Scientist: The target is 2,4-dihydroxyhept-2-ene-1,7-dioic acid aldolase from Gammaproteobacteria, or possibly one domain of it. The site is mostly helical, with an adjoining loop and strand, and the binder is an antibody Fv.

Target sequence: MADCSAVIATSNGLGYLKKLCIHFAQKVEADWQDHSGYVQFAMGRCELSATDGQLAVRCRADNDHDLQLVADTVKSHFDRFAVRDRLVLHWD

Starting design: VH: QVQLVQSGAEVKKPGSSVKVSCKASGGNFSDDSIHWVRQAPGQGLEWIGRITTDFDKANYNQKFKGRATITADKSTSTAYMELSSLRSEDTAVYYCARLVFIGGDIEIYWGQGTLVTVSS VL: QIQLTQSPSSLSASVGDRVTITCSASSSVELVHWYQQKPGKAPKAWIYYTDRLESGVPSRFSGSGSGTDYTLTISSLQPEDFATYYCQQLYTKTSTFGGGTKVEIK

Predicted starting complex, target first:
């Protein structure tokens, strides 16, 4: 099991969590409740949580290749949604 | 080239069922979400439901719960929408729509539509 | 289930006019999509994620909004823009369309 995580400082963490979950729910199993959400890809899973002032993102997969696919997909969408706030997701 | 081809027009009696097919070509069908939308004559668009083909999981507009069934066959890259207990107000053009994710973008492809006429 | 109310339901305008149509949600949504539909044709995706134009959509179109209120604007109406425009919200498991706004030749 491989994983990666990121924490983004933003007061709009819940907004980004919702946008990501709503977007991916068009294709895969994804949902959110309260301040937590998830996206279940074929090759792995992404979990999101928003707390005051931050958005936490964790991805996991069975191997490094699949992890990279999940992580790249999540990052490209977050970065695009967050252009106006000038935020970029950096994996830890 | 992404393309959606739907089955032909149907004339049905009240109380019967109809099953409309939507064959997808191009892209990876397993990565797609297929939505069903209808439009009664002179009316707006109405979302019926969707299927997430990879997970074989369907979600429905509450208005159609119990009457609509959305399925997919990965081996033929075909989605289906069946509507039962048909009434005259179910007369509409039924569309399938395929959501294809390309990098950070989304592209939405529509089938040509299938006219279903419910009359006695 | 979230209701979307489009205003106006129809409008008449001349070539060159600035046209604004609105989509109001019964409760807050994060984004909407817009579709253009011409008579006898399937709808076409037009604006996605509130403000992003689909490939091939002219730059005279723009989208904006947040929360409950969203707009589609045509800065200078052209003959090919006479159509019906629909907004759509996508909740995680369900979706709804607005009632449509028909843009007609004056």
């Amino acid at each position: 099991m491989a994983d990666c995580s990121a924490v983004i400082a933003t007061s709009n963490g819940l907004g980004y969590l919702k946008k990501l979950c709503i977007h991916f729910a068009q294709k895969v199993e994804a949902d959110w409740q309260d301040h937590s959400g998830y996206v279940q890809f074929a090759m792995g899973r992404c979990e999101l949580s928003a707390t005051d002032g931050q958005l936490a993102v964790r991805c996991r997969a069975d191997n490094d290749h699949d992890l990279q696919l999940v992580a790249d997909t999540v990052k490209s969408h977050f970065d695009r949604f967050a252009v106006r706030d000038r935020l970029v997701l950096h994996w830890d | 080239q992404v393309q959606l081809v739907q089955s032909g027009a149907e004339v049905k009696k009240p109380g019967s069922s109809v099953k409309v097919s939507c064959k997808a070509s191009g892209g990876n069908f397993s990565d797609d979400s297929i939505h069903w939308v209808r439009q009664a004559p002179g009316q707006g668009l109405e979302w019926i439901g969707r299927i997430t083909t990879d997970f074989d999981k369907a979600n429905y507009n509450q208005k159609f719960k119990g009457r609509a069934t959305i399925t997919a066959d990965k081996s033929t890259s075909t989605a289906y929408m069946e509507l039962s207990s048909l009434r005259s107000e179910d007369t509409a053009v039924y569309y399938c729509a395929r959501l294809v994710f390309i990098g950070g973008d989304i592209e939405i492809y529509w089938g040509q539509g299938t006219l279903v006429t419910v009359s006695s | 289930q979230i209701q979307l109310t489009q205003s106006p339901s129809s409008l008449s305008a001349s070539v060159g006019d600035r046209v604004t149509i609105t989509c109001s949600a019964s409760s807050s949504v994060e984004l909407v999509h817009w579709y253009q539909q011409k008579p006898g044709k399937a709808p076409k995706a037009w604006i996605y994620y509130t403000d992003r134009l689909e490939s091939g959509v002219p730059s005279r179109f723009s989208g904006s909004g947040s929360g409950t209120d969203y707009t589609l604007t045509i800065s200078s109406l052209q003959p090919e823009d006479f159509a019906t425009y629909y907004c759509q919200q996508l909740y995680t498991k369900t979706s709804t369309f607005g009632g449509g706004t028909k843009v007609e030749i004056k």

Colleague: All structures and binding effects here are computed, not measured. Numbering runs sequentially along each chain rather than following an antibody scheme. Binder residues carry VH or VL, and residues without a chain label belong to the target.

Scientist: What does VL T92F, in CDR-L3, do to the starting design?

Colleague: Predicted binding is weaker. The threonine rests against C21, I22 and D31 and hydrogen-bonds to D31, whereas the phenylalanine variant cannot be placed reliably. A large ring with no hydroxyl probably suits this partly polar spot poorly.

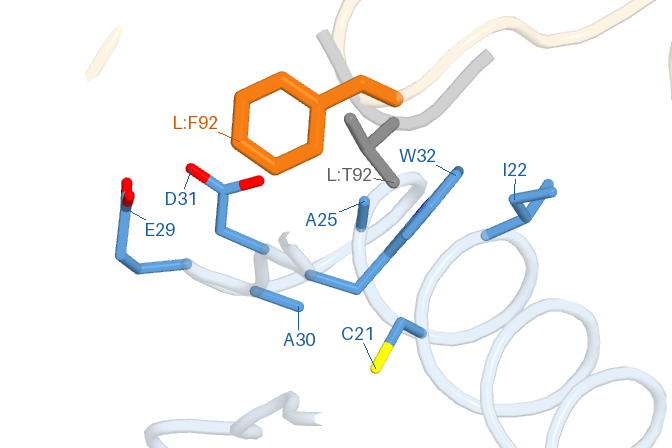
VL T92F, with the old side chain in gray, the new one in orange and target residues, including C21, I22 and D31, in blue. Throughout, dashed lines are the polar contacts of just the one model drawn; the text counts only contacts that most of the models share.

Scientist: How about VH S33N, in CDR-H1?

Colleague: It ranks about the same, so serine stays. Serine hydrogen-bonds to the backbone of Q26. Asparagine reaches the backbones of both A25 and Q26 and also lies against Q26. However, VH T52 loses K27, and VH F55 loses V28 and Q40, so the changes may cancel out.

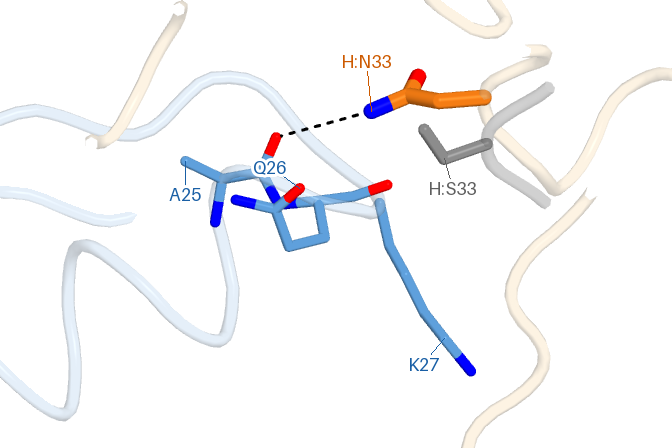
VH S33N beside target residues A25, Q26 and K27.

Scientist: And VL E30Y, in CDR-L1?

Colleague: Predicted affinity falls. The glutamate touches K18 and I22 and forms a salt bridge with K18. The tyrosine's position is uncertain, but a neutral side chain cannot keep that charge pair, which may explain the loss.

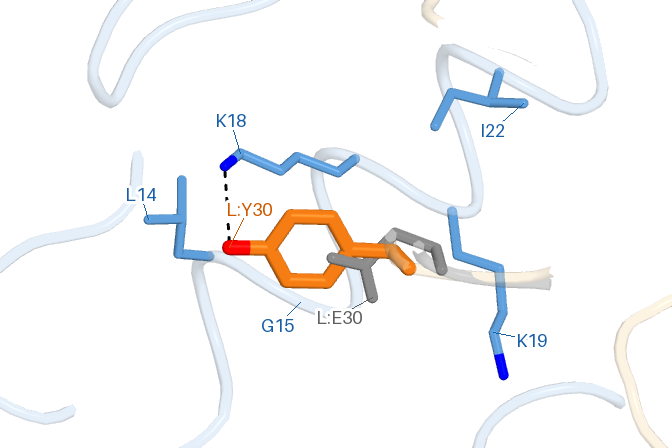
VL E30Y with target residues including K18, K19 and I22.

Scientist: What happens with VH S33Q?

Colleague: This variant ranks lower. There is no dependable pose to show what replaces serine's bond to the Q26 backbone. Since asparagine is tolerated, glutamine's extra methylene may make it too long to sit so near the target's main chain.

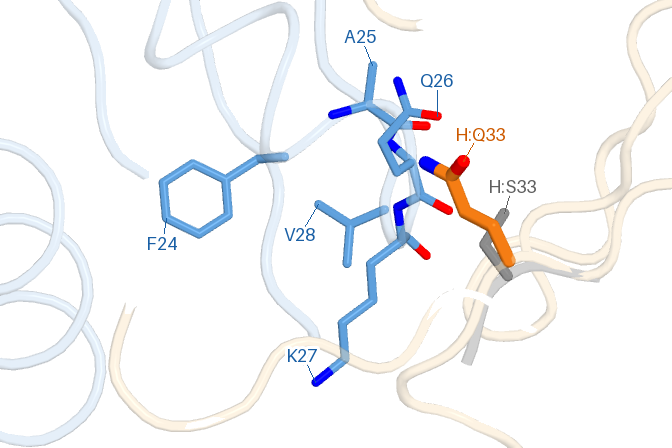
VH S33Q laid onto the earlier design's pose, near target residues A25, Q26 and K27.

Scientist: How does VL Y91F, in CDR-L3, fare?

Colleague: It brings a predicted loss. The tyrosine only grazes Q26 and W32, and the variant's geometry is unresolved. The swap removes just a hydroxyl, and those faint contacts do not explain why it matters.

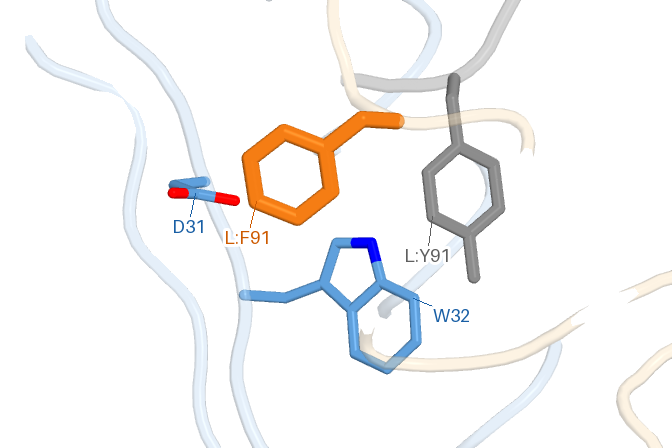
VL Y91F with target residues D31 and W32.

Scientist: What about VH R50N, in CDR-H2?

Colleague: The modelled interface deteriorates. Arginine hydrogen-bonds to the backbone of A25. The asparagine variant has no trustworthy placement, but its much shorter side chain probably cannot span the same distance.

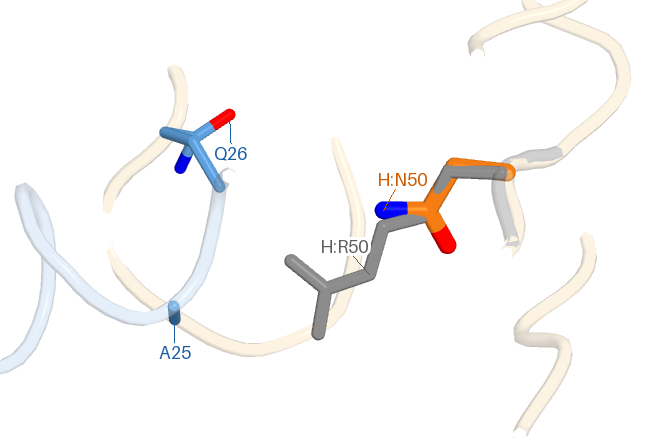
VH R50N laid onto the earlier design's pose, with target residues A25 and Q26.

Scientist: What is the effect of VL Y49R, in CDR-L2?

Colleague: Predicted binding is far weaker. The tyrosine hydrogen-bonds to H23 and packs against both H23 and F81. Where arginine would settle is unclear. It lacks the aromatic ring and adds positive charge to a loop already facing R80 and R84, and either could be costly.

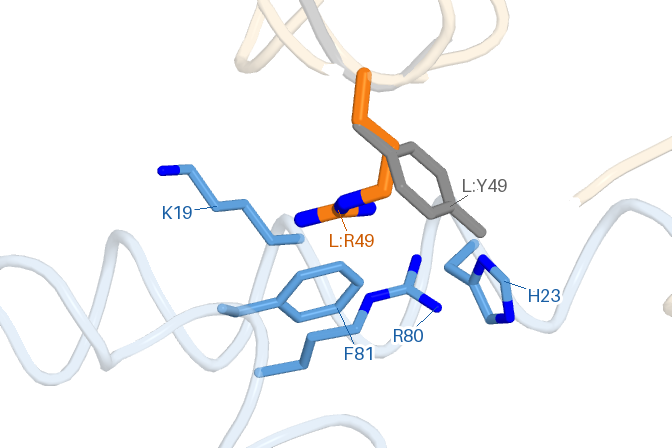
VL Y49R laid onto the earlier design's pose, with target residues K19, H23, R80 and F81.

Scientist: And VH G104P, in CDR-H3?

Colleague: Predicted affinity rises sharply, and this variant replaces the start as the running best. Glycine hardly reaches H77 and R80, while proline packs against both. Its ring offers the target helix a nonpolar surface and may also stiffen the binder's loop. Elsewhere, VH R50 gains a hydrogen bond to Q26 and VL L31 meets K19, although VH T52 loses K27 and VH F55 loses E29 and Q40.

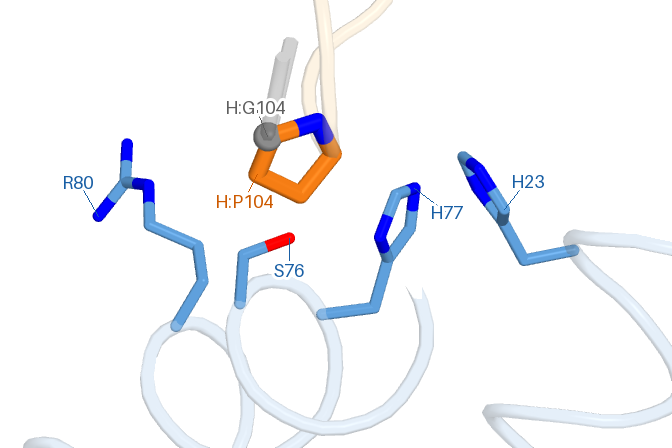
VH G104P with target residues H23, S76, H77 and R80.

Scientist: On that background, what does VL Y91G do?

Colleague: The modelled interface improves, and the swap is carried forward. In the proline-bearing design, the tyrosine lies against I22 and W32, and its backbone hydrogen-bonds to Q26. Glycine gives up the packing but keeps the bond, and neighbouring VL L90 now reaches I22. Extra room or backbone freedom may help the loop settle. Phenylalanine offers neither, though that swap belongs to a different background.

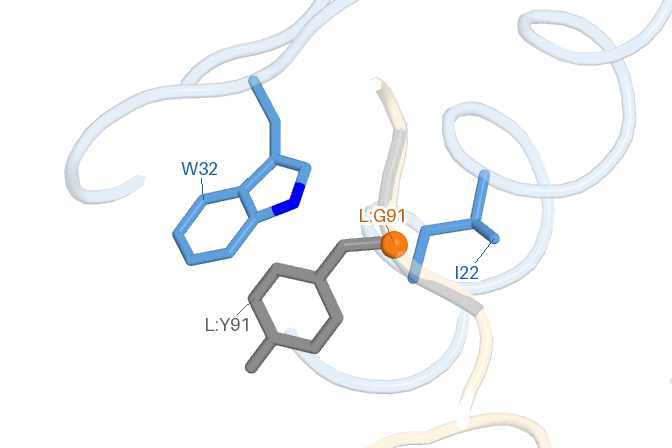
VL Y91G with target residues I22 and W32.

Scientist: How does VH F101Y, in CDR-H3, compare?

Colleague: It ranks below the running best. Both rings sit against H23, Q26 and K27, so the contacts leave the difference unexplained. One possibility is that the added hydroxyl sheds water without finding a partner.

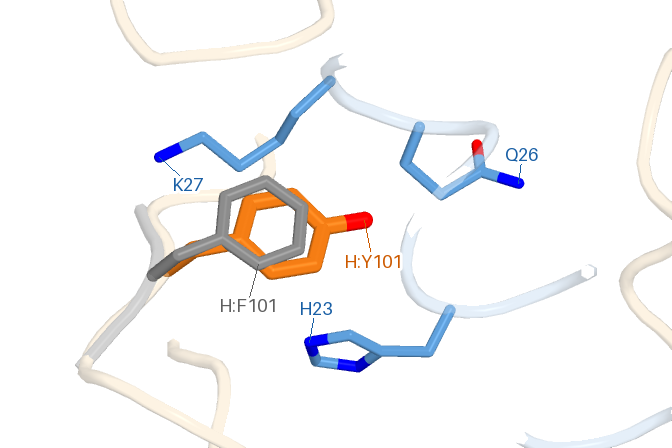
VH F101Y with target residues H23, Q26 and K27.

Scientist: What comes of VH F55I, in CDR-H2?

Colleague: A predicted gain, making this the running best. By this stage the phenylalanine has no lasting contact with the target, whereas isoleucine packs against V28 and E29. The smaller, branched side chain seems to fit that target loop better. Other contacts shift too: VL Y49 gains a hydrogen bond to Q26, VH R50 trades its bond to Q26 for packing, and VL L90 loses I22 and Q26.

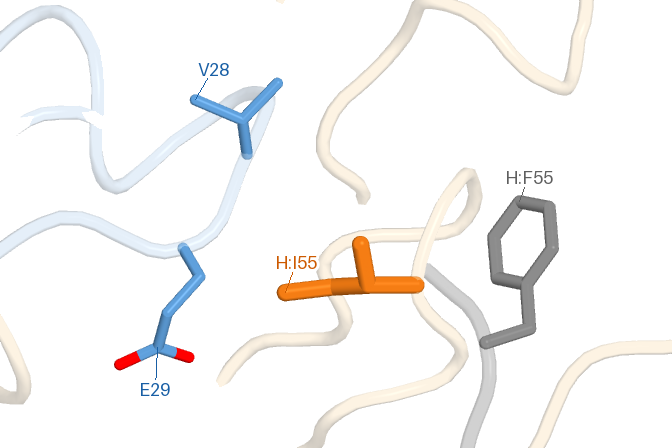
VH F55I, with the old binder laid onto the new pose, beside target residues V28 and E29.

Scientist: Back in CDR-H1, what about VH S33D?

Colleague: Predicted affinity drops. Serine now packs against Q26, and so does aspartate, but VH R50 and VH T52 both lose their packing there. The similarly sized asparagine is tolerated in the starting design, which suggests that the negative charge is the difficulty.

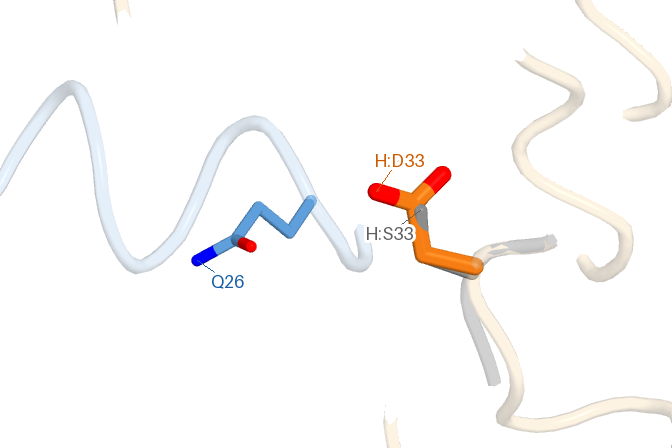
VH S33D beside target residue Q26.

Scientist: What does VH D105P do in CDR-H3?

Colleague: It weakens predicted binding. Aspartate forms a salt bridge with R80, while proline makes no consistent contact. VH F101 also loses H23 and Q26, and VH R50 loses its packing against Q26. New contacts from VH D31 and VH D32 to K27, including a salt bridge from the latter, apparently fail to compensate. Proline here may distort the loop as well as remove a useful charge.

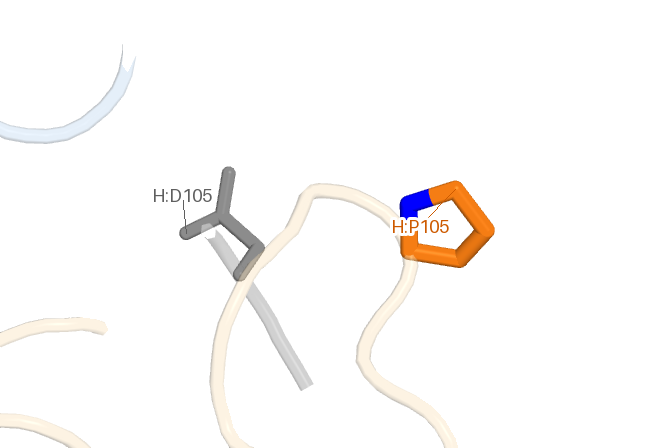
VH D105P, with the old binder laid onto the new pose and no target residue near enough to draw.

Scientist: And VH D31W, in CDR-H1?

Colleague: The ranking is essentially unchanged, so aspartate stays. In the running best it only brushes K27, and tryptophan finds no stable partner. This position seems too peripheral for a large ring to add anything.

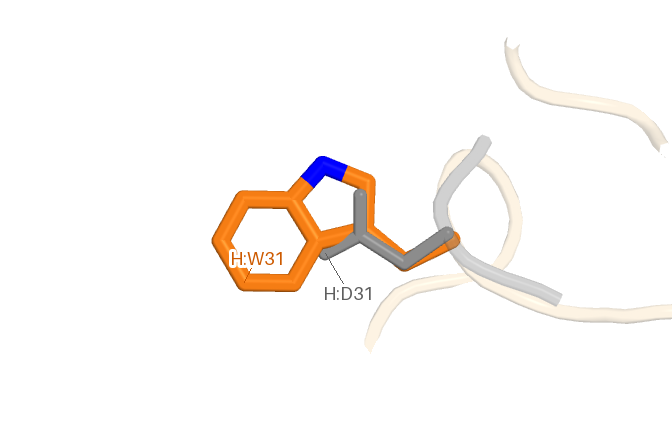
VH D31W, with no target residue close enough to be shown.

Scientist: How does VH P104G fare?

Colleague: It gives a large predicted loss, so proline is kept. Packing against H77 and R80 fades to a glancing touch. VH S33, VH R50 and VH T52 all lose their packing against Q26, although VH H35 gains a hydrogen bond to it. The reversal indicates that proline still matters with the other two swaps present.

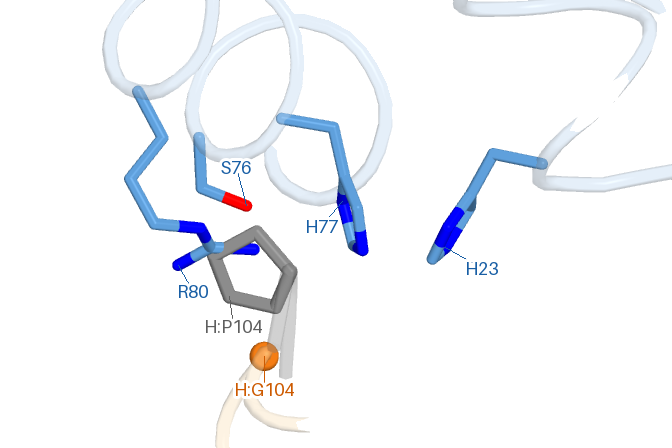
VH P104G with target residues H23, S76, H77 and R80.

Scientist: Which design is best overall?

Colleague: The one combining VH G104P, VL Y91G and VH F55I. It ranks far higher than the start, and its interface is predicted with confidence.

Final design: VH: QVQLVQSGAEVKKPGSSVKVSCKASGGNFSDDSIHWVRQAPGQGLEWIGRITTDIDKANYNQKFKGRATITADKSTSTAYMELSSLRSEDTAVYYCARLVFIGPDIEIYWGQGTLVTVSS VL: QIQLTQSPSSLSASVGDRVTITCSASSSVELVHWYQQKPGKAPKAWIYYTDRLESGVPSRFSGSGSGTDYTLTISSLQPEDFATYYCQQLGTKTSTFGGGTKVEIK

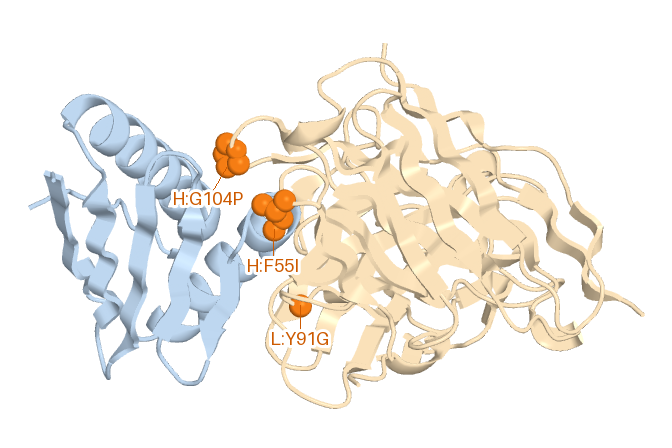
The whole final complex, with the target in pale blue, the binder in pale orange and side chains that differ from the start as orange spheres.

Scientist: So what does this target want from a binder?

Colleague: The predictions most strongly favor proline at VH 104, against H77 and R80, and tyrosine at VL 49, whose ring meets H23 and F81 and which hydrogen-bonds to H23 and Q26. They also favor acidic partners for the basic helical face, with VL E30 opposite K18 and VH D105 opposite R80.

Around A25 and Q26, the preference is for a long hydrogen-bond donor at VH 50, a small neutral polar residue at VH 33 and phenylalanine over tyrosine at VH 101. Compact branched side chains suit two other spots: isoleucine at VH 55 against V28 and E29, and threonine at VL 92, bonding to D31. Glycine serves at VL 91, where the backbone makes the bond.

The predictions argue against aromatic replacements at VL 30 and VL 92, arginine at VL 49, glutamine or aspartate at VH 33, and glycine at VH 104. Proline's modelled benefit is specific to its position, since one residue along, at VH 105, it costs a salt bridge and nearby packing.